Mutating an antibody Fv against a YCII-related domain-containing protein

The target is a YCII-related domain-containing protein from Hyphomicrobiales: MAGNDGPRETTAPTIFHCRLIPPRPDFAFTLTEEERELMGRHADYLRGKLAEGTMILAGPVADPAGPWGLLILRVGSEAEARAVTDGDPVSNSGRGFRYEILPLISAIL

The starting Fv, with each chain numbered sequentially: VH: EVQLQQSGAELVKPGASVKLSCTASGFTLTFYELHWVKQRPEQGLEWIGRINFYNGKTKYDPKFQGKATITADTSSNSAYLQLSSLTSEDTAVYYCSRMLPLIYEDYWGQGTLVTVSA VL: DIQMTQSPSSLSASLGGKVTITCKASQDVKKFVAWYQHKPGKGPRLLIHYTKSLQPGIPSRFSGSGSGRDYSFSISNLEPEDIATYYCLQDRSLYTFGGGTKLEIK

Here is the predicted structure of the unmutated complex.
């Protein structure tokens, strides 16, 4: 009757809002040479996640208090979302970047 | 849709000045840098300078200091390139561009032809 | 201050073929090199930034490589829409375009 009784039941969120907080509010406009190199590696990392289907989109948010990075991830758990953000070169740079991760309650895609 | 719409072609005399405009639609310039690029006939592209809309600061290629002045008007979502003391060397197509943004997307205007002729 | 010497100034190649364009910087540009496509009557289009990072929507048949002062850009499986002039750009210190390479397909 129901054509889909075989899959494992999962209620875990699969879409995560990730906010990349830069080390300072004017970061986007005051990049040092080293920071520009880092942001290049960051961009390459995110493009890889986009190509894998792990990331749905990313972009800088035009916040009056200073731009910050948005990532929308599609992964199977918060632990997987954390693994993705921990793998970002910015997270391993020691420069004060921070990710905040929150699941979406629901998504319209 | 993000677009940069440039003002129309200009025919001007040597020694005069001209002011070109570039208007953004689909986004607000406040959080961006806008660049101006020159292309002379039979020549490649030359970067002129840029303005940072967040802090109002400009930078120029040294070859264009004194020649070019870049300004912005956030209320009209526009940037301007003024070229002074025009000579035949200023005959070119001038592009505005949102070059190399934070996530390396860029957009270019359609170009404005300036012809300096006696 | 930083110069970009682009070679060759023009190319002619067959459909389906491969071409390679080079740029040499006057000093180390630390991989801050981009590649642009420019067609008459249109604004330039960014293809590659930071040496090898493709822009969204740019096919993988476009590629870049290099380090230090020496950079390369290649197009494989050439298509008719690839007829254009291509430019390198350094953005380590201010912005400097290479002289351009006009690509024709015969």

Every structure and effect on binding here is computed, a presumably sensible guess rather than a measurement.

What happens with phenylalanine in place of heavy Leu100, a CDR-H3 residue with no consistent target contact? The variant ranks higher than the starting design and becomes the parent sequence, on which further mutations are made. The ring lies against target Ala28, Phe29, Pro60 and Pro67, probably reaching a nonpolar patch that leucine misses, although heavy Tyr104 loses contact with target Ala43.

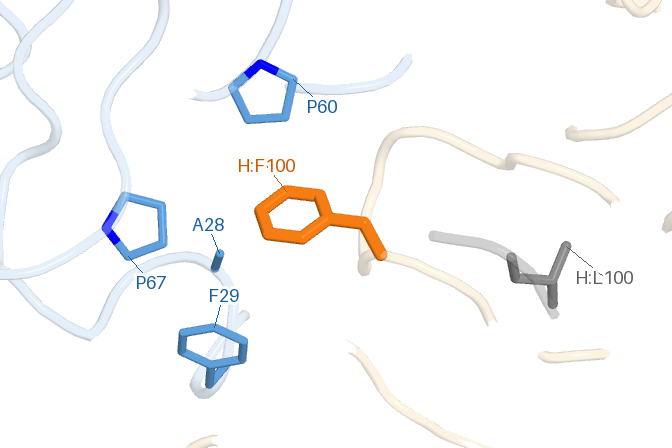
Phenylalanine (orange) in place of heavy Leu100 (gray, overlaid on the new pose), with target Ala28, Phe29, Pro60 and Pro67 in blue. These views use one predicted model apiece and draw its polar contacts as dashes; the text counts only contacts that most of the models share.

Light Leu54, in CDR-L2, only grazes target Arg47, so what does arginine in its place do? It ranks about level, and the parent sequence stays. Arginine also only grazes that residue, which suggests a peripheral position. A new hydrogen bond from light His49 to target Arg47 brings no evident gain.

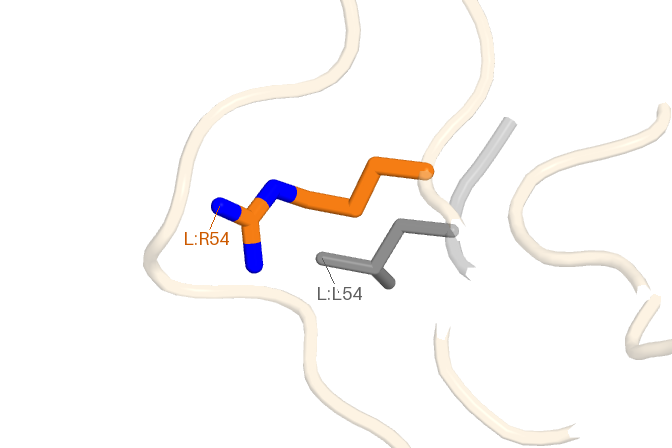
Arginine in place of light Leu54, with no target residue near enough to draw.

How about glutamate in place of light Asp91, which holds target Arg36 from CDR-L3 through a salt bridge and a backbone hydrogen bond? Predicted binding is about the same, so aspartate is kept. The hydrogen bond survives while the salt bridge goes, suggesting that this charge pair contributes little.

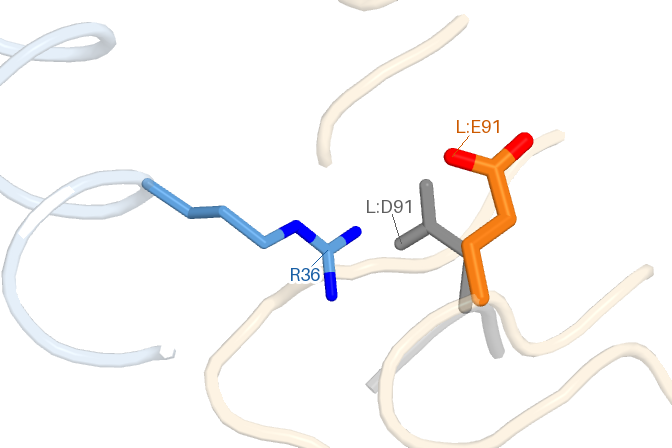
Glutamate in place of light Asp91, beside target Arg36.

What comes of arginine in place of light Lys30, a CDR-L1 residue that brushes target Glu33 and Glu37? This variant outperforms the parent sequence in silico and replaces it. Arginine rests against target Glu33 and forms salt bridges with it, Glu34 and Glu37. Its broad guanidinium group probably spans this acidic helical surface better than lysine's compact amine.

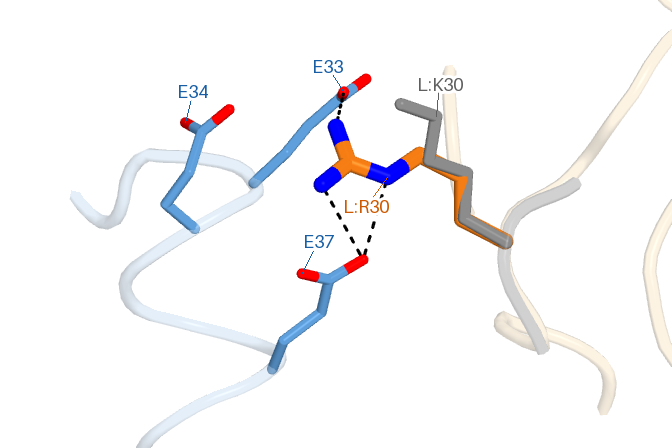
Arginine in place of light Lys30, with target Glu33, Glu34 and Glu37.

Light Ser53, in CDR-L2, hydrogen-bonds to target Arg47; how does glutamate fare in its place? It ranks lower and is dropped. Glutamate makes a salt bridge with that arginine but also sits near target Asp44, where repulsion between like charges may outweigh the gain.

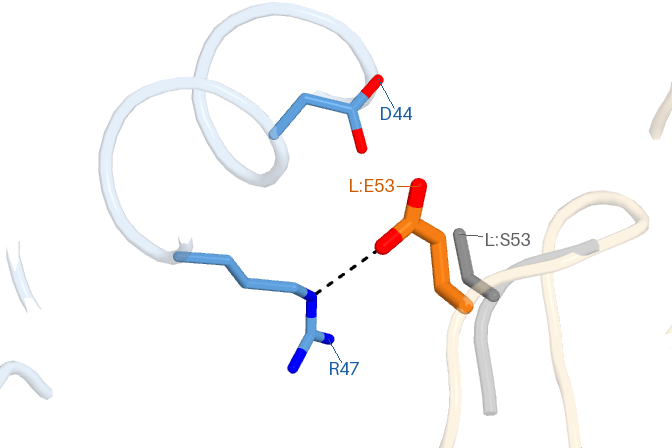
Glutamate in place of light Ser53, with target Asp44 and Arg47.

What does glycine do in place of light Asp91, the CDR-L3 partner of target Arg36? The variant is predicted to bind worse, and aspartate stays. Glycine keeps only the backbone hydrogen bond. Elsewhere, light Tyr50 meets target Gly40, light Arg92 gains a backbone hydrogen bond to target Arg36, and heavy Tyr54 leaves target Asp26. Since glutamate loses the salt bridge harmlessly, the likelier cause is a looser loop or the missing side-chain bulk.

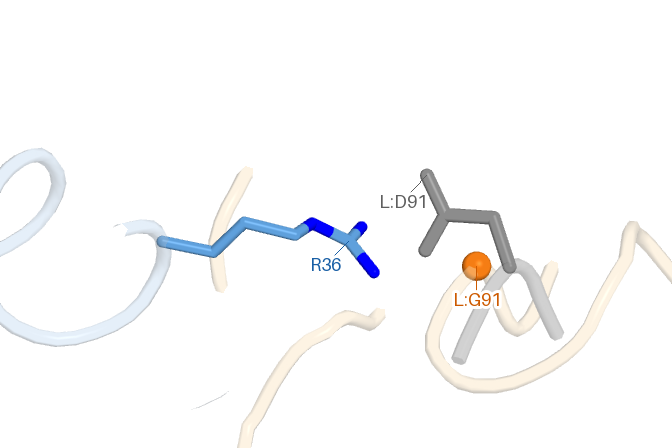
Glycine in place of light Asp91, beside target Arg36.

Heavy Phe31, in CDR-H1, sits against target Phe29, Ala62, Asp63 and Pro67; what follows from arginine in its place? The variant ranks far lower and is discarded. Arginine touches only target Ala62 and Pro64, and light Arg30 loses its salt bridge to target Glu34, though light Tyr50 reaches target Gly40. A flexible, charged side chain probably suits this largely nonpolar surface poorly.

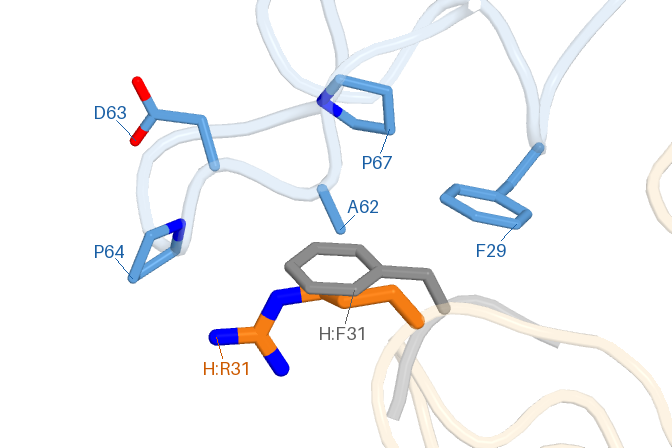
Arginine in place of heavy Phe31, with target Phe29, Ala62, Asp63, Pro64 and Pro67.

What about glutamine in place of heavy Tyr54, the CDR-H2 residue covering target Asp26 and Phe29? It underperforms in silico, so tyrosine remains. Glutamine retains only target Phe29, and heavy Phe31 and Phe100 both lose touch with that residue. The tyrosine ring may therefore help organize a cluster of aromatic side chains.

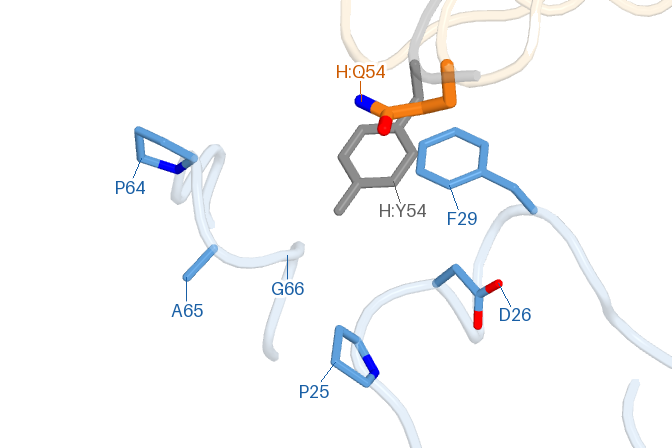
Glutamine in place of heavy Tyr54, with target residues including Asp26 and Phe29.

Light Phe32, in CDR-L1, leans on target Arg36; how does leucine do in its place? It is inferior by the score and is not kept. Leucine touches target Arg36 and Glu37, and light Tyr50 gains contacts with target Glu37, Gly40 and Arg41. However, heavy Tyr104 loses its hydrogen bond to target Arg36, and light Arg30 its salt bridge to target Glu33. A flat ring perhaps supports this polar network better.

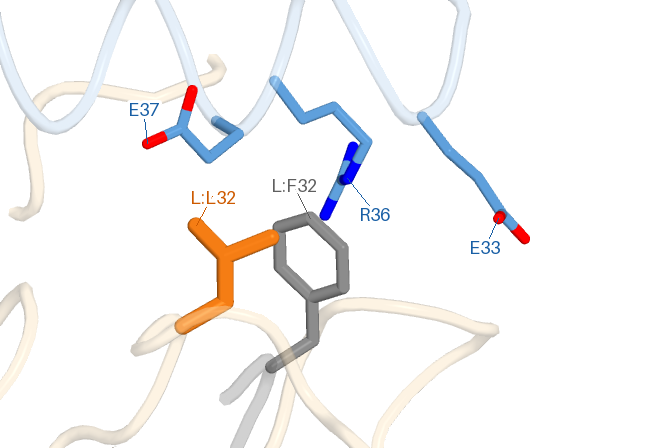
Leucine in place of light Phe32, with target Glu33, Arg36 and Glu37.

And aspartate in place of light Phe32, the same ring against target Arg36? Predicted binding is far worse, leaving the parent sequence unchanged. Aspartate forms a salt bridge with target Arg36, but heavy Tyr104 again loses its hydrogen bond, and the bridge from light Arg30 to target Glu34 breaks. Adding negative charge near the target's glutamates probably compounds the loss of the ring.

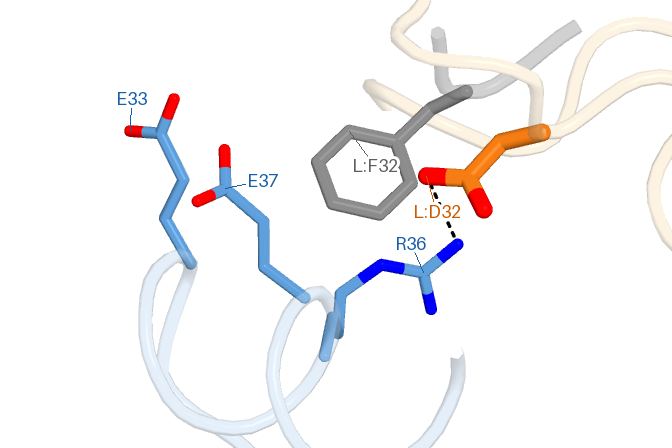
Aspartate in place of light Phe32, with target Glu33, Arg36 and Glu37.

What does valine do in place of heavy Tyr54, which contacts target Asp26 and Phe29? The variant ranks lower and is set aside. Like glutamine, valine keeps target Phe29 but misses Asp26, presumably lacking the ring's reach. New contacts of heavy Phe31 with target Pro64 and light Tyr50 with target Gly40 do not compensate.

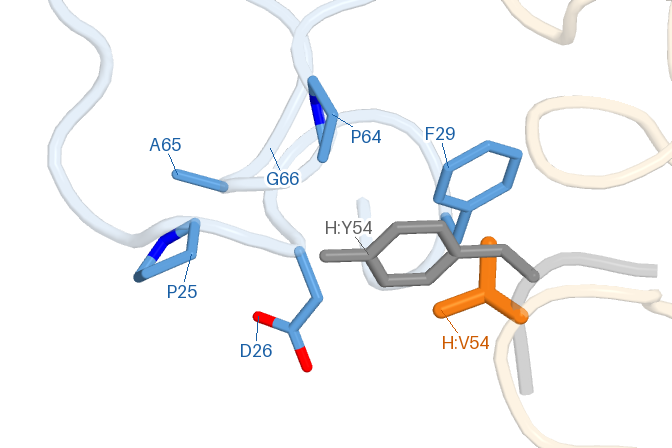
Valine in place of heavy Tyr54, with target residues including Asp26 and Phe29.

How does glycine fare in place of heavy Phe31, the ring against target Phe29, Ala62, Asp63 and Pro67? It underperforms in silico, and phenylalanine stays. Glycine scarcely reaches target Phe29, although heavy Glu33 now touches that residue and heavy Tyr54 meets target Gly66. The penalty is smaller than with arginine, suggesting that losing the ring hurts and inserting a bulky charge hurts further.

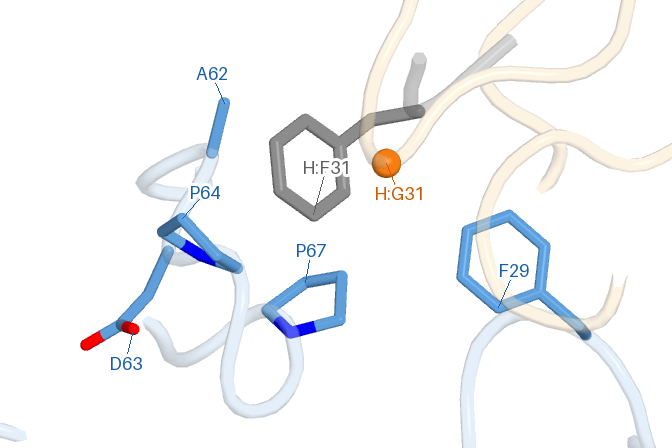
Glycine in place of heavy Phe31, with target Phe29, Ala62, Asp63, Pro64 and Pro67.

Heavy Ile103, in CDR-H3, rests on target Pro60; what happens with threonine in its place? The variant is superior by the score and becomes the parent sequence. Threonine touches the same proline, so the contacts do not explain the gain. A smaller, more polar side chain may simply suit the loop.

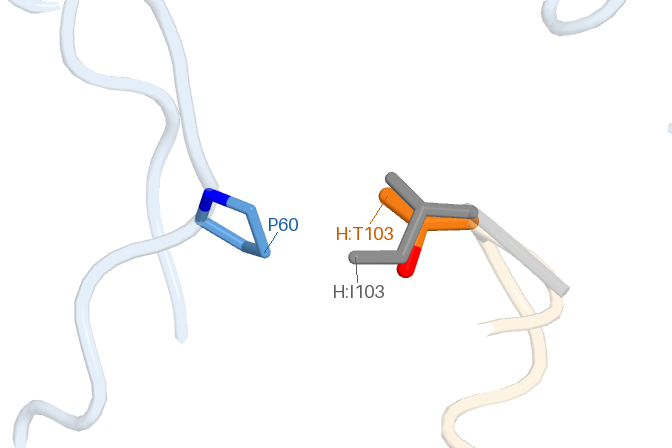
Threonine in place of heavy Ile103, beside target Pro60.

What comes of phenylalanine in place of heavy Tyr54, again over target Asp26 and Phe29? The two rank about equally, and tyrosine is retained. Phenylalanine keeps both contacts and adds target Gly66, while heavy Phe31 picks up target Pro64. Taken with glutamine and valine, this suggests that the ring matters and the hydroxyl is dispensable.

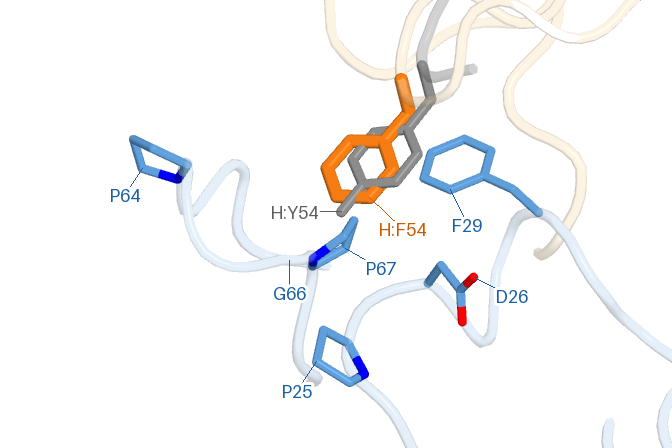
Phenylalanine in place of heavy Tyr54, with target residues including Asp26, Phe29 and Gly66.

How about isoleucine in place of heavy Asn52, a CDR-H2 residue touching target Phe29? Predicted binding hardly changes, and the parent sequence stands. Isoleucine makes the same contact, so extra hydrophobicity apparently adds little here.

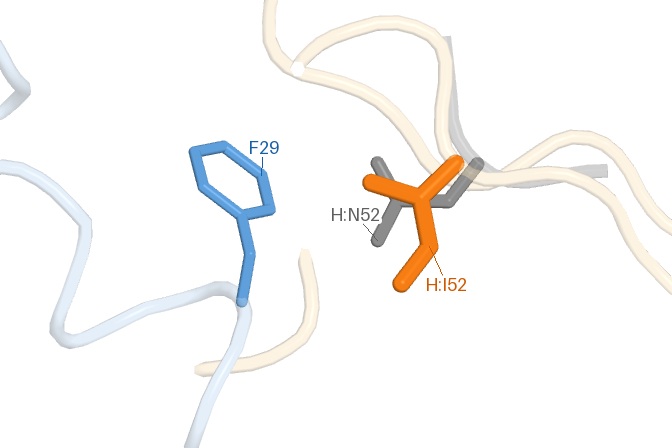
Isoleucine in place of heavy Asn52, beside target Phe29.

Light Arg30 forms salt bridges with target Glu33, Glu34 and Glu37; what does tyrosine do in its place? It ranks far lower, so arginine stays. Tyrosine merely lies against target Glu37, and light Phe32 and Arg92 lose their packing against target Glu33. Heavy Phe31 gains target Pro64 and light Tyr50 gains target Gly40, but the missing positive charge probably dominates.

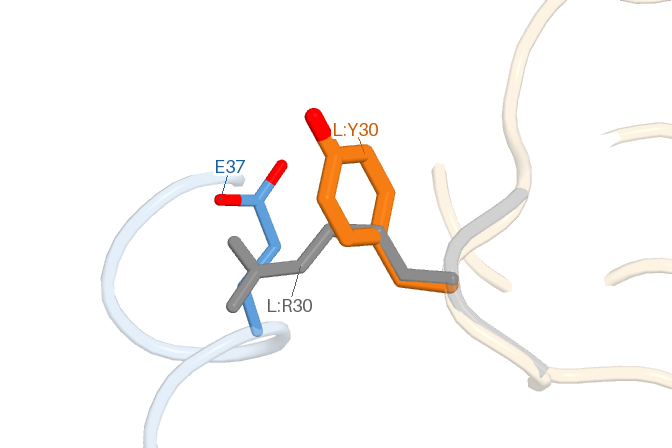
Tyrosine in place of light Arg30, with the old binder overlaid on the new pose and target Glu37 drawn.

Which design ranks highest overall? It carries phenylalanine in place of heavy Leu100, threonine in place of heavy Ile103 and arginine in place of light Lys30. It is predicted to bind far better than the starting design, with moderate confidence in the modelled interface.

Its sequence is: VH: EVQLQQSGAELVKPGASVKLSCTASGFTLTFYELHWVKQRPEQGLEWIGRINFYNGKTKYDPKFQGKATITADTSSNSAYLQLSSLTSEDTAVYYCSRMFPLTYEDYWGQGTLVTVSA VL: DIQMTQSPSSLSASLGGKVTITCKASQDVRKFVAWYQHKPGKGPRLLIHYTKSLQPGIPSRFSGSGSGRDYSFSISNLEPEDIATYYCLQDRSLYTFGGGTKLEIK

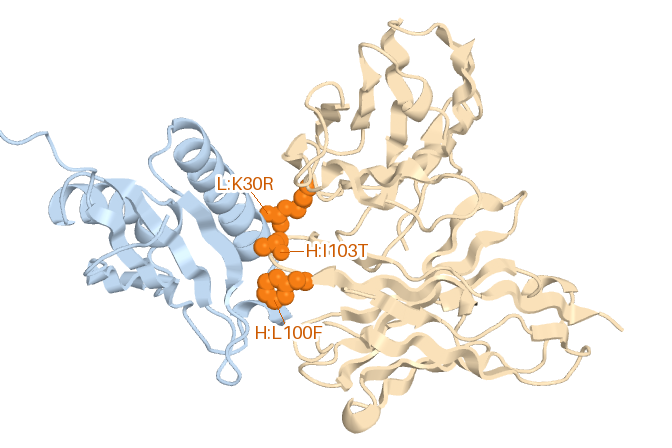
The whole final complex, with the target pale blue, the binder pale orange and the mutated side chains as orange spheres.

What, then, does this target want from a binder? The predictions favor aromatic rings around target Phe29 and the neighboring Pro60 and Pro67: phenylalanine at heavy 31 and 100, and tyrosine or phenylalanine at heavy 54. Threonine is preferred to isoleucine at heavy 103. Heavy Leu102 covers target Ala28, Leu31 and Met39, though no variant tests it.

On the target's acidic helix, they favor arginine at light 30, with phenylalanine at light 32 against target Arg36 and either aspartate or glutamate at light 91. Heavy Tyr104 and light Arg92, both untested, add polar contacts with target Arg36 and Glu33, respectively.

The predictions argue against removing the rings at heavy 31, heavy 54 or light 32, and especially against arginine at heavy 31, aspartate at light 32 or tyrosine at light 30. They also disfavor glycine at light 91 and glutamate at light 53. A new salt bridge alone does not ensure a higher rank, particularly when the added acid sits near the target's own acidic residues.